# Shaping a nanobody against ComE operon protein 1

The target was ComE operon protein 1 from Acidithiobacillus.

Target sequence: MRRGKTARQGLWLGLVSLCMMAAGAWAQAAGTGCPVAVDINHADAARLRCLPGIGEKRSAAIIAFREAHGPFPGPASLAAVLGPKMAQTLRARVVVTPVSR

Starting nanobody, numbered sequentially along the chain: QVQLQESGGGLVAAGGSLRLSCAASGNIDDDYIVGWYRQAPGKERELVASIFPRNATLYADSVKGRFTISRDNAKNTVYLAMASLKPEDTAVYYCAAVNILRLRGNARRASGYAYWGQGTQVTVSS

Folding the sequences together gives this model.
């Protein structure tokens, strides 16, 4: 016995696909540019590279450190990864949101 | 490309101290995470300590307050100072390194490291 086709299912898939594709395209297009402040506990590498002076190596170091050591307790703790001068320079561009245990 | 050589292992009484050295070929000060791992008989390799670019450090809970990892960039060498040694610290100690851009997974896991030394035995007698 074969059951698995319906005209209703095709209509639903078409409408849902159209809405999801449009929503997906909108989200990507609307997600242009860098945020004014970057959350160093949650940002991916691309978002971290929005910070001045943060390229491929430094973004990887930030992620590797927070994954191994745990979330940053505050913006000043970036000094452990980036050094004190860069951590201070970035202070206005960085936020810290707690991560659940 | 990166070659690692451990030294400084040996036999020491409980409560004693040792300092391990990991000499590296090539420049690892700005590009690499360097870690110390240990493996006791019948156990998997486990993290002891690691040092990140810019000298951020990470320790296993079992060695915090007793062991210190450090780096001398002029000598291209990473050290593990071990104090208050216990018999359960007996293991082969390995130096390991990975380029920060090529780290796979978490730096606490041995599988994330690309280069390994041959190991140095530390034996702590009771």
């Amino acid at each position: 016995m074969r059951r698995g086709k319906t005209a209703r299912q095709g209509l639903w898939l078409g409408l849902v696909s159209l809405c999801m594709m449009a929503a997906g395209a909108w989200a990507q297009a609307a997600g242009t540019g860098c945020p004014v402040a970057v959350d160093i506990n949650h940002a991916d590498a691309a978002r971290l590279r929005c910070l001045p002076g943060i390229g491929e190596k430094r973004s990887a170091a930030i992620i590797a450190f927070r994954e191994a050591h745990g979330p940053f307790p505050g913006p000043a703790s970036l000094a452990a990864v980036l050094g004190p001068k860069m951590a201070q320079t970035l202070r206005a561009r960085v936020v810290v949101t707690p991560v659940s245990r | 490309q990166v070659q690692l050589q451990e030294s400084g292992g040996g036999l020491v009484a409980a409560g004693g101290s040792l300092r391990l050295s990991c000499a590296a070929s090539g420049n690892i000060d700005d590009d690499y995470i360097v870690g110390w791992y240990r493996q006791a008989p019948g156990k998997e390799r486990e993290l002891v300590a690691s040092i990140f670019p810019r000298n951020a450090t990470l320790y296993a809970d079992s060695v915090k307050g007793r062991f210190t990892i450090s780096r001398d960039n002029a000598k291209n060498t990473v050290y593990l100072a071990m104090a208050s040694l216990k018999p359960e610290d007996t293991a082969v100690y390995y130096c390991a390194a990975v380029n920060i851009l090529r780290l796979r997974g978490n730096a606490r896991r041995a599988s994330g490291y690309a280069y390994w030394g041959q190991g140095t035995q530390v034996t702590v007698s009771s």

Every structure and outcome here was computed, and none was confirmed by experiment.

## CDR1 and CDR2

The first step made two replacements in the binder, D31S and R54F. D31 had formed a salt bridge with target K57, while R54 lay against target V81 and L82, close to the positively charged R58. Carrying both, the binder formed a stronger predicted interaction than the starting design and became the reference, the best design so far and the base for further changes.

S31 hydrogen-bonded to target K57, and F54 settled against target K57, R58, A61 and L82, although binder A56 lost contact with target A80. Trading charge repulsion for nonpolar packing plausibly helped, but neither replacement was tested alone.

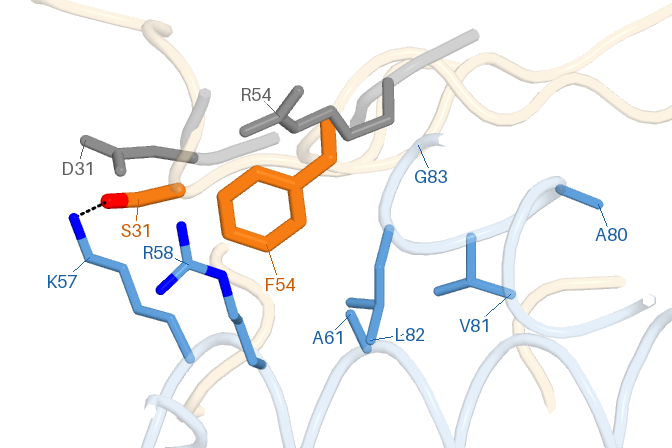
R54F and D31S near target K57, R58, A61 and L82, with old side chains in gray, new ones in orange and target residues in blue. Throughout, dashed lines are the polar contacts of just the one model drawn; the description keeps to bonds found in a majority of the models.

Next came T57R, L58I and A110P. Binder T57 had grazed target F65, L58 rested on target A68, and A110 had no consistent partner. With these replacements, predicted binding went up, and this became the reference. I58 reached target F65, A68 and H69, whereas R57 only brushed the target and P110 made no lasting contact. Isoleucine's earlier branch may have suited this patch, though the other replacements could have altered loop shape.

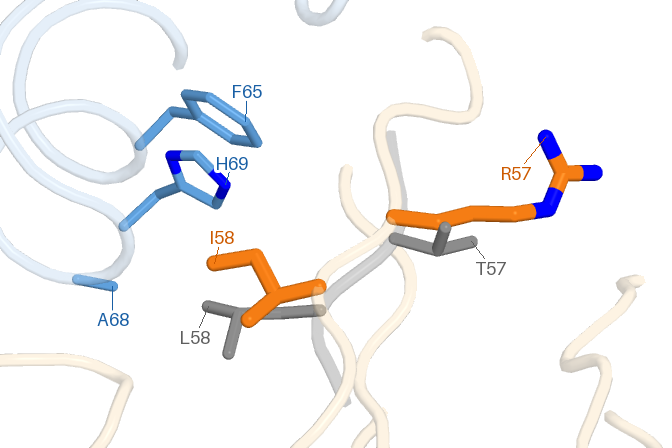
L58I and T57R beside target F65, A68 and H69.

The third step combined F54K, R57T and I58F. F54 had lain against target K57, R58 and A61, I58 had covered target F65, A68 and H69, and R57 was peripheral. This variant was predicted to be a far weaker binder than the reference. It could not be placed reliably, so its contacts were unknown, but lysine may have revived the repulsion with target R58.

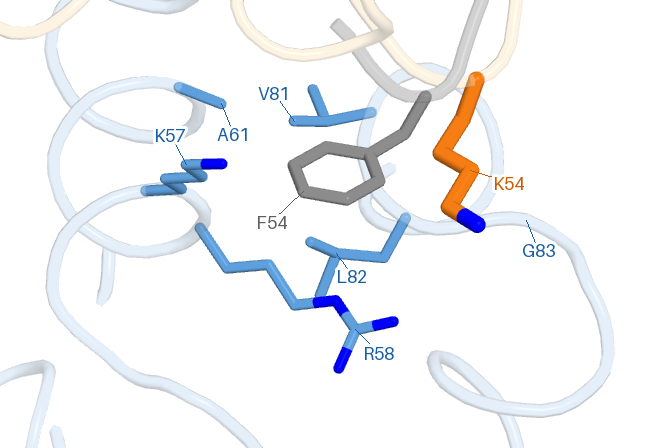
F54K among target K57, R58, A61 and V81.

## CDR3 and its neighbouring loops

D30W and R108V replaced two charged binder residues. D30 had formed a salt bridge with target K57, and R108 had leaned on target A68 and hydrogen-bonded to its backbone. Carrying this pair, the binder had a weaker modelled interaction than the reference. W30 and V108 still touched the same partners but made neither polar bond, suggesting that nonpolar contact was an inadequate substitute at one or both sites.

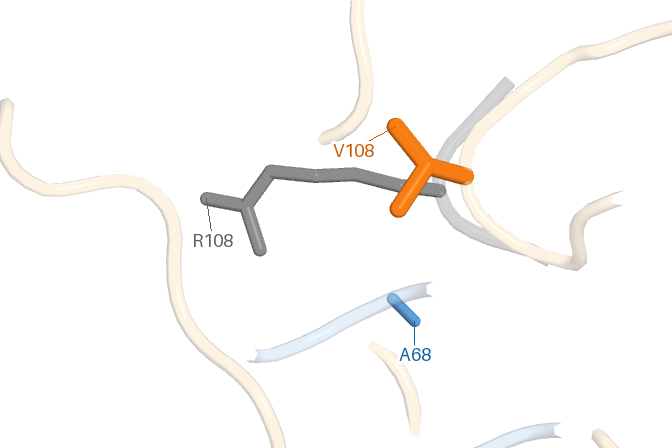
R108V next to target A68.

The following step paired L101A with R108K, changing the leucine that rested on target E56 and the arginine that held target A68. Computed binding fell sharply below the reference. A101 had no stable contact, and K108 only skimmed A68. Alanine was probably too short, while lysine kept arginine's charge without reproducing its hydrogen bond.

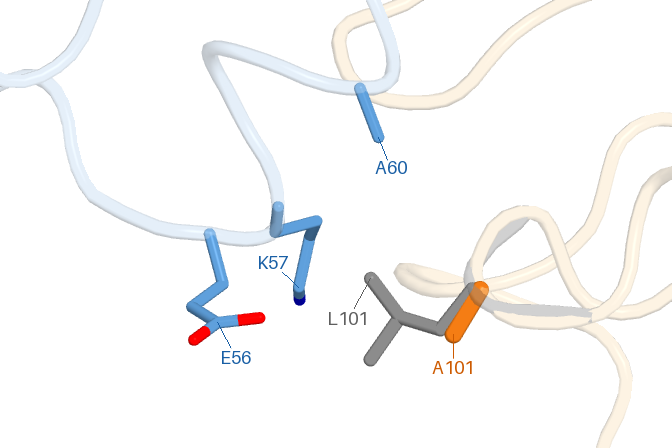
L101A beside target E56, K57 and A60.

Back in CDR2, F54N and I58L altered the ring lying on target K57, R58 and A61 and the isoleucine spanning target F65, A68 and H69. The variant was a much weaker predicted binder than the reference. N54 instead met target V81 and L82, hydrogen-bonding to their backbone, and L58 missed target F65. The new bonds apparently could not repay the lost packing.

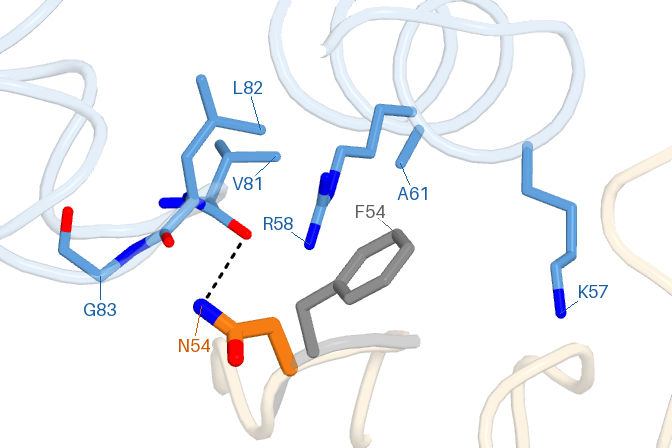
F54N with target K57, R58, A61, V81 and L82.

D30G, S31G and L103E came together. D30 and S31 had made polar bonds to target K57, and L103 had grazed target A64. With these changes, modelled binding dropped below the reference. Both glycines scarcely reached K57, and E103 found no steady partner. Binder R104 gained a salt bridge to target E67, while N106 lost its bond to that residue's backbone. The lost bonds, or a more flexible CDR1, may have outweighed the gain.

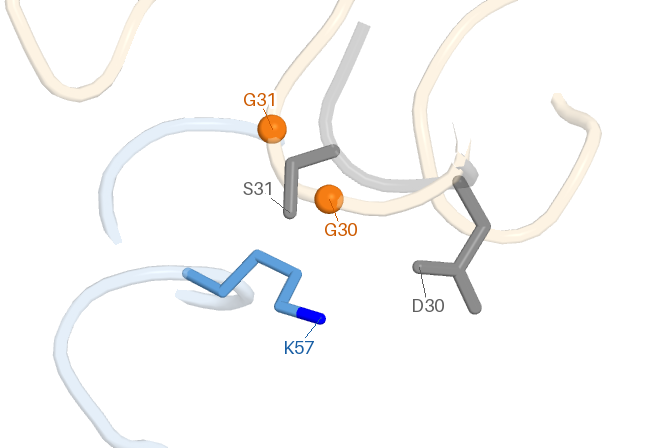
S31G and D30G near target K57.

## In and around CDR2

I33P and P53D changed binder residues that had only lightly touched target A64 and V81, respectively. Carrying them, the binder formed a far weaker predicted interaction than the reference, with no dependable arrangement on the target. Such light contacts did not explain the loss. Because proline restricts the backbone, adding one and removing another may have reshaped the loops.

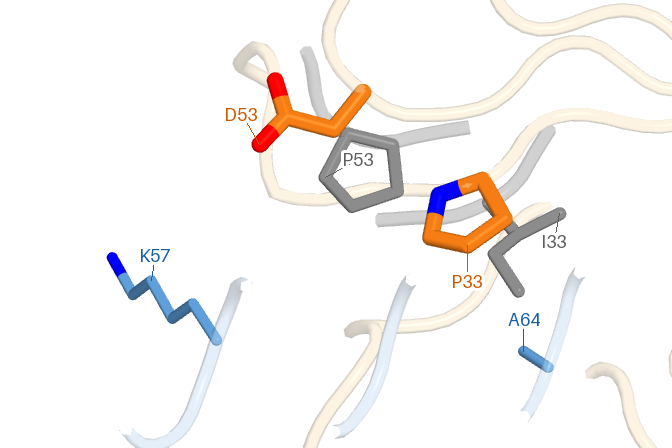
P53D and I33P with target K57 and A64.

The ninth step tried F52Y and I58H. F52 had sat against target A64 and F65, and I58 against target F65, A68 and H69. This variant was computed to bind more weakly than the reference. Both new side chains hydrogen-bonded to target H69, and binder N106 gained contact with target A68, but H58 lost F65 and A68. Burying polar groups costs them their bonds to water, which the new bonds may not have offset.

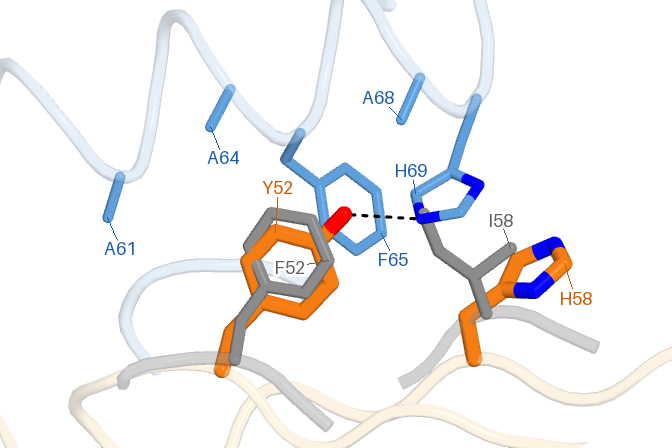
F52Y and I58H facing target A64, F65, A68 and H69.

F52M and F54K then replaced two rings, the first on target A64 and F65, the second on target K57, R58 and A61. Predicted binding went far down from the reference. M52 kept its partners, but K54 touched only target V81, and binder D30 lost its salt bridge. That pointed toward lysine as the larger problem, without clearing methionine.

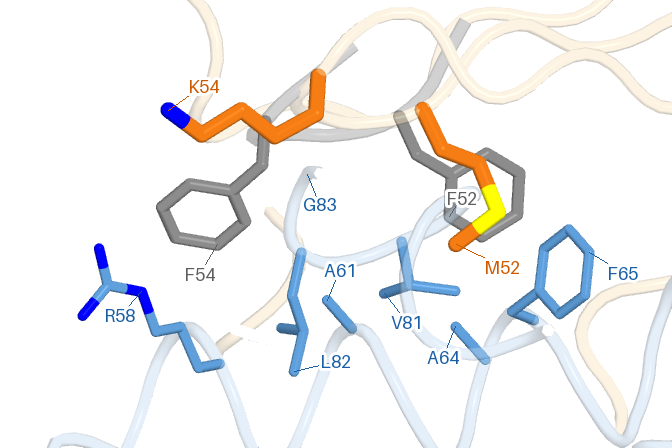
F54K and F52M near target R58, A61, A64, F65 and V81.

A56V and R57M followed. Binder A56 had nestled against target F65 and V81, while R57 brushed target F65 and A80. With this pair aboard, the modelled interaction was far weaker than the reference's. No trustworthy placement emerged, though one possibility is that valine overcrowded a space suited to alanine.

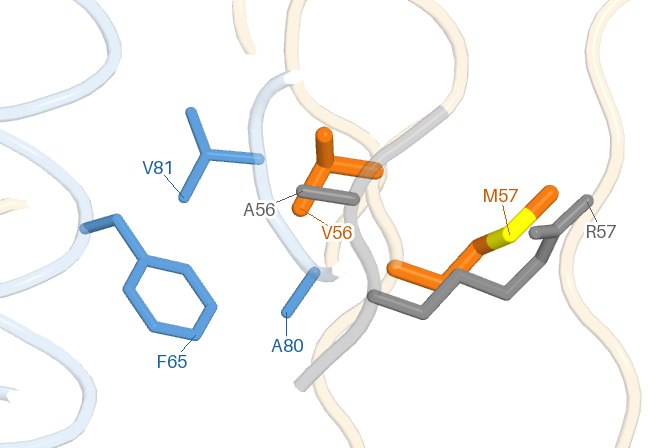
A56V and R57M beside target F65, A80 and V81.

## The edges of the interface

L103W and G105H enlarged two CDR3 residues that had just reached target A64 and E67, respectively. Expected binding dropped steeply from the reference. W103 made fuller contact with A64 and H105 stayed marginal, so the contacts offered no explanation. The loop may have struggled to accommodate the added bulk.

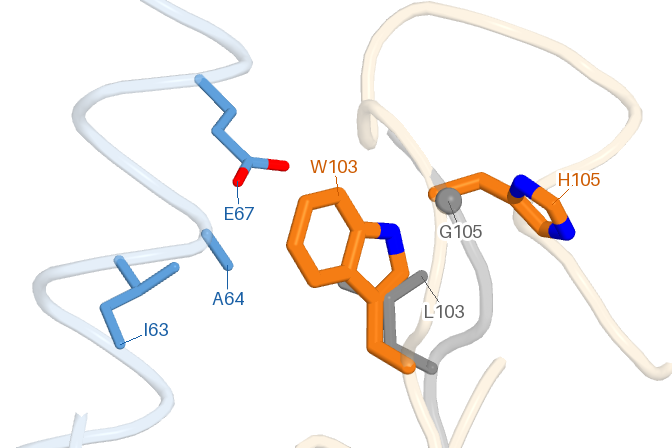
L103W and G105H alongside target I63, A64 and E67.

The next pair was S31W and G105Y. S31 had hydrogen-bonded to target K57, and G105 had skimmed target E67. This variant was about equal to the reference in predicted binding and was not carried forward.

W31 lay against target K57 and R58, while Y105 had no regular contact. Binder F54 shifted from target K57 and A61 toward L82, and D30 lost its salt bridge. Meanwhile, binder A56 gained a backbone hydrogen bond with target A80, and L103 settled on target A64. Gains and losses seemingly cancelled.

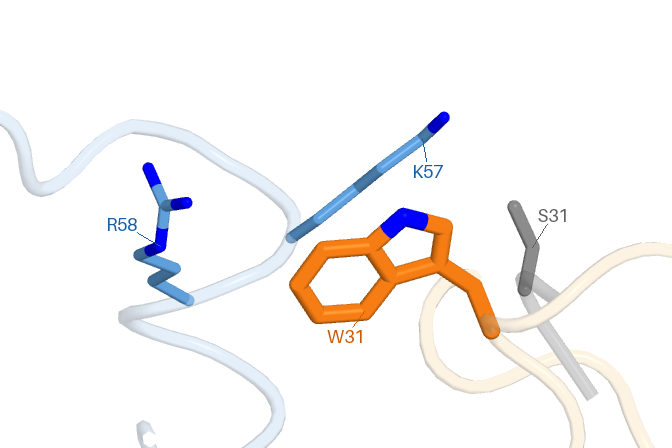
S31W next to target K57 and R58.

P53L, G105E and N106G were tried together. P53 and G105 had grazed target V81 and E67, respectively, and N106 had hydrogen-bonded to the E67 backbone. Carrying all three, the binder made a weaker computed interaction than the reference. L53 and binder I100 met target K57, while F54 left target K57 and A61 for V81. E105 had no stable partner, and G106 lacked the hydrogen bond. Either that loss or the displaced ring could have mattered.

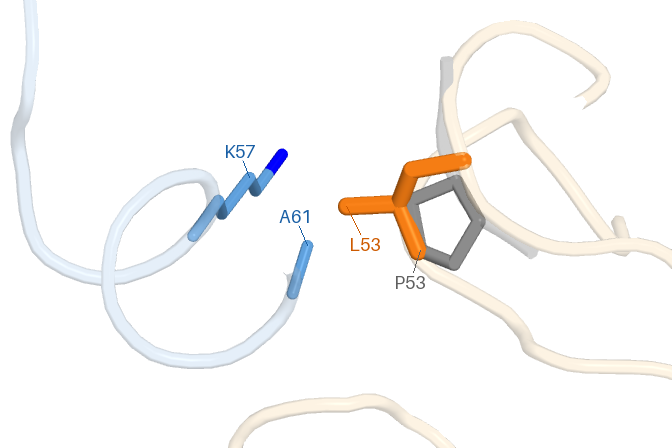
P53L near target K57 and A61.

## Along the target helix from K57 to H69

Another step combined A56I, I58Y and R108Y. A56 had touched target F65 and V81, I58 had covered target F65, A68 and H69, and R108 had bonded to the A68 backbone. Predicted binding sank far below the reference, and the complex could not be modelled with confidence. Crowding around target F65 was a plausible cause, as was losing arginine's hydrogen bond.

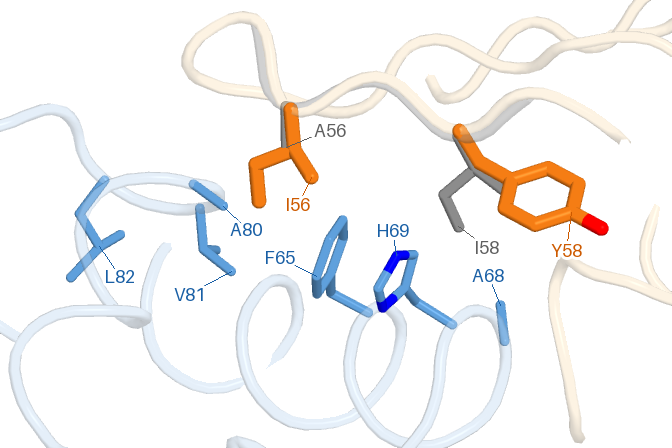
I58Y and A56I, laid onto the reference's pose, near target F65, A68, H69 and V81.

F52W arrived with G112A. F52 had rested on target A64 and F65, and G112 had no persistent contact. The variant was a stronger predicted binder and became the reference. W52 kept both partners and extended to target A68, binder F54 added target L82, and A112 remained without a partner. The larger ring probably covered the helix better, although an indirect contribution from A112 could not be excluded.

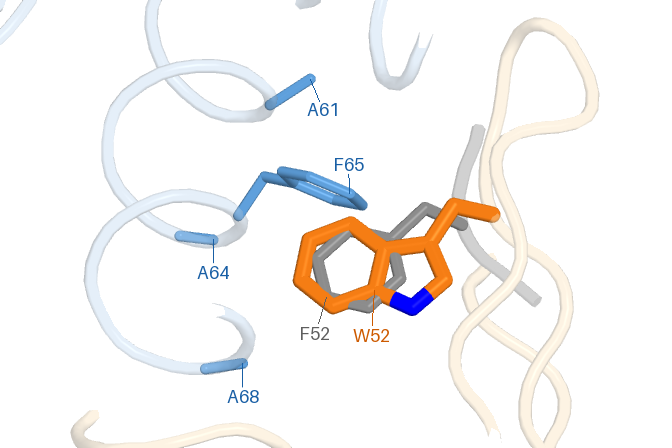
F52W against target A61, A64, F65 and A68.

D30T, S31F and N106L were made in this new reference, where D30 only brushed target K57, S31 rested against it, and N106 bonded to the backbone of target E67. Carrying these, the binder had a much weaker predicted interaction and no reliable placement. Leucine's side chain cannot make that hydrogen bond, which may have contributed.

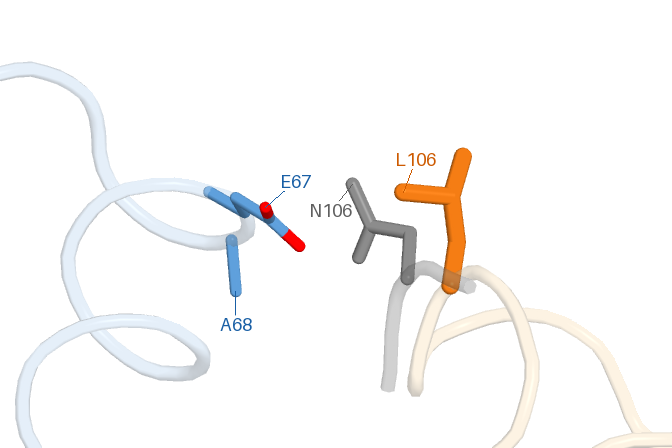
N106L beside target E67 and A68.

S31G, F54G and A56V changed the serine on target K57, the ring across target K57, R58, A61 and L82, and the alanine against target F65 and V81. Modelled binding fell far below the reference. The resulting structure was too uncertain to read, but removing the ring and enlarging the alanine both echoed earlier losses.

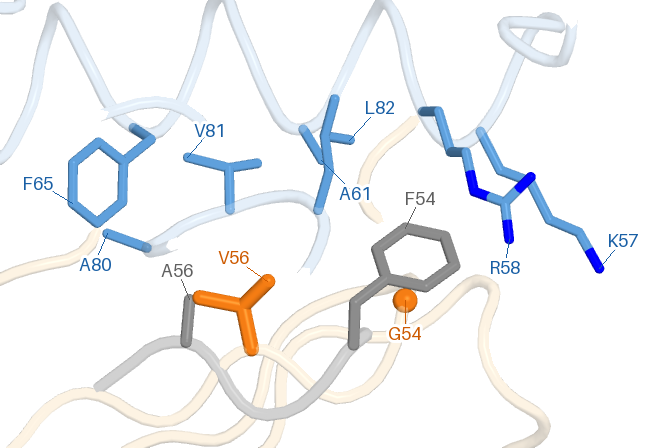
F54G and A56V among target K57, R58, A61, F65 and V81.

## What this target wants from a binder

The best design came from step sixteen and carried D31S, F52W, R54F, T57R, L58I, A110P and G112A. Its predicted binding was far better than the start's, with moderate confidence in the modelled interface.

Final sequence: QVQLQESGGGLVAAGGSLRLSCAASGNIDDSYIVGWYRQAPGKERELVASIWPFNARIYADSVKGRFTISRDNAKNTVYLAMASLKPEDTAVYYCAAVNILRLRGNARRPSAYAYWGQGTQVTVSS

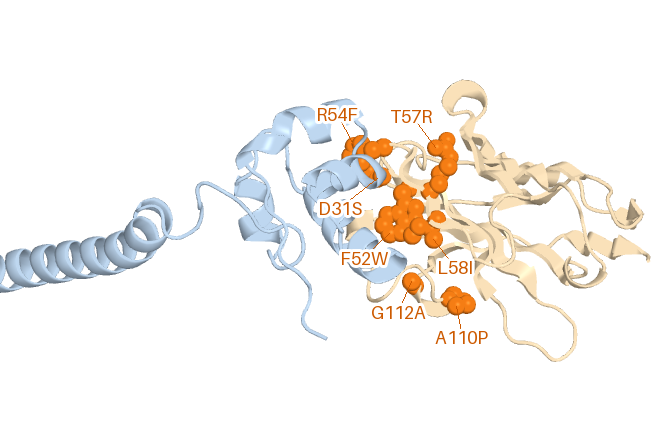
The whole final complex, with the target in pale blue, the binder in pale orange and side chains that differ from the start as orange spheres.

The predictions favored a nonpolar CDR2 core: tryptophan at binder position 52 over target A64, F65 and A68, phenylalanine at 54 against target K57, R58, A61 and L82, a small alanine at 56, and isoleucine at 58. Even the target's lysine and arginine offered a surface for a ring, presumably through their hydrocarbon stems.

Around that core, they favored keeping binder I100 on target A60 and A61, L101 on target E56, and the hydrogen-bonding N106 and R108 at the backbone of target E67 and A68. Binder S31 rested on target K57, though that position also tolerated tryptophan in one pairing.

The predictions disfavored positive, polar or tiny residues at binder position 54, extra bulk at 56, rings at 58, and replacing P53, N106 or R108. Because every step changed several residues, each of these preferences remains an inference.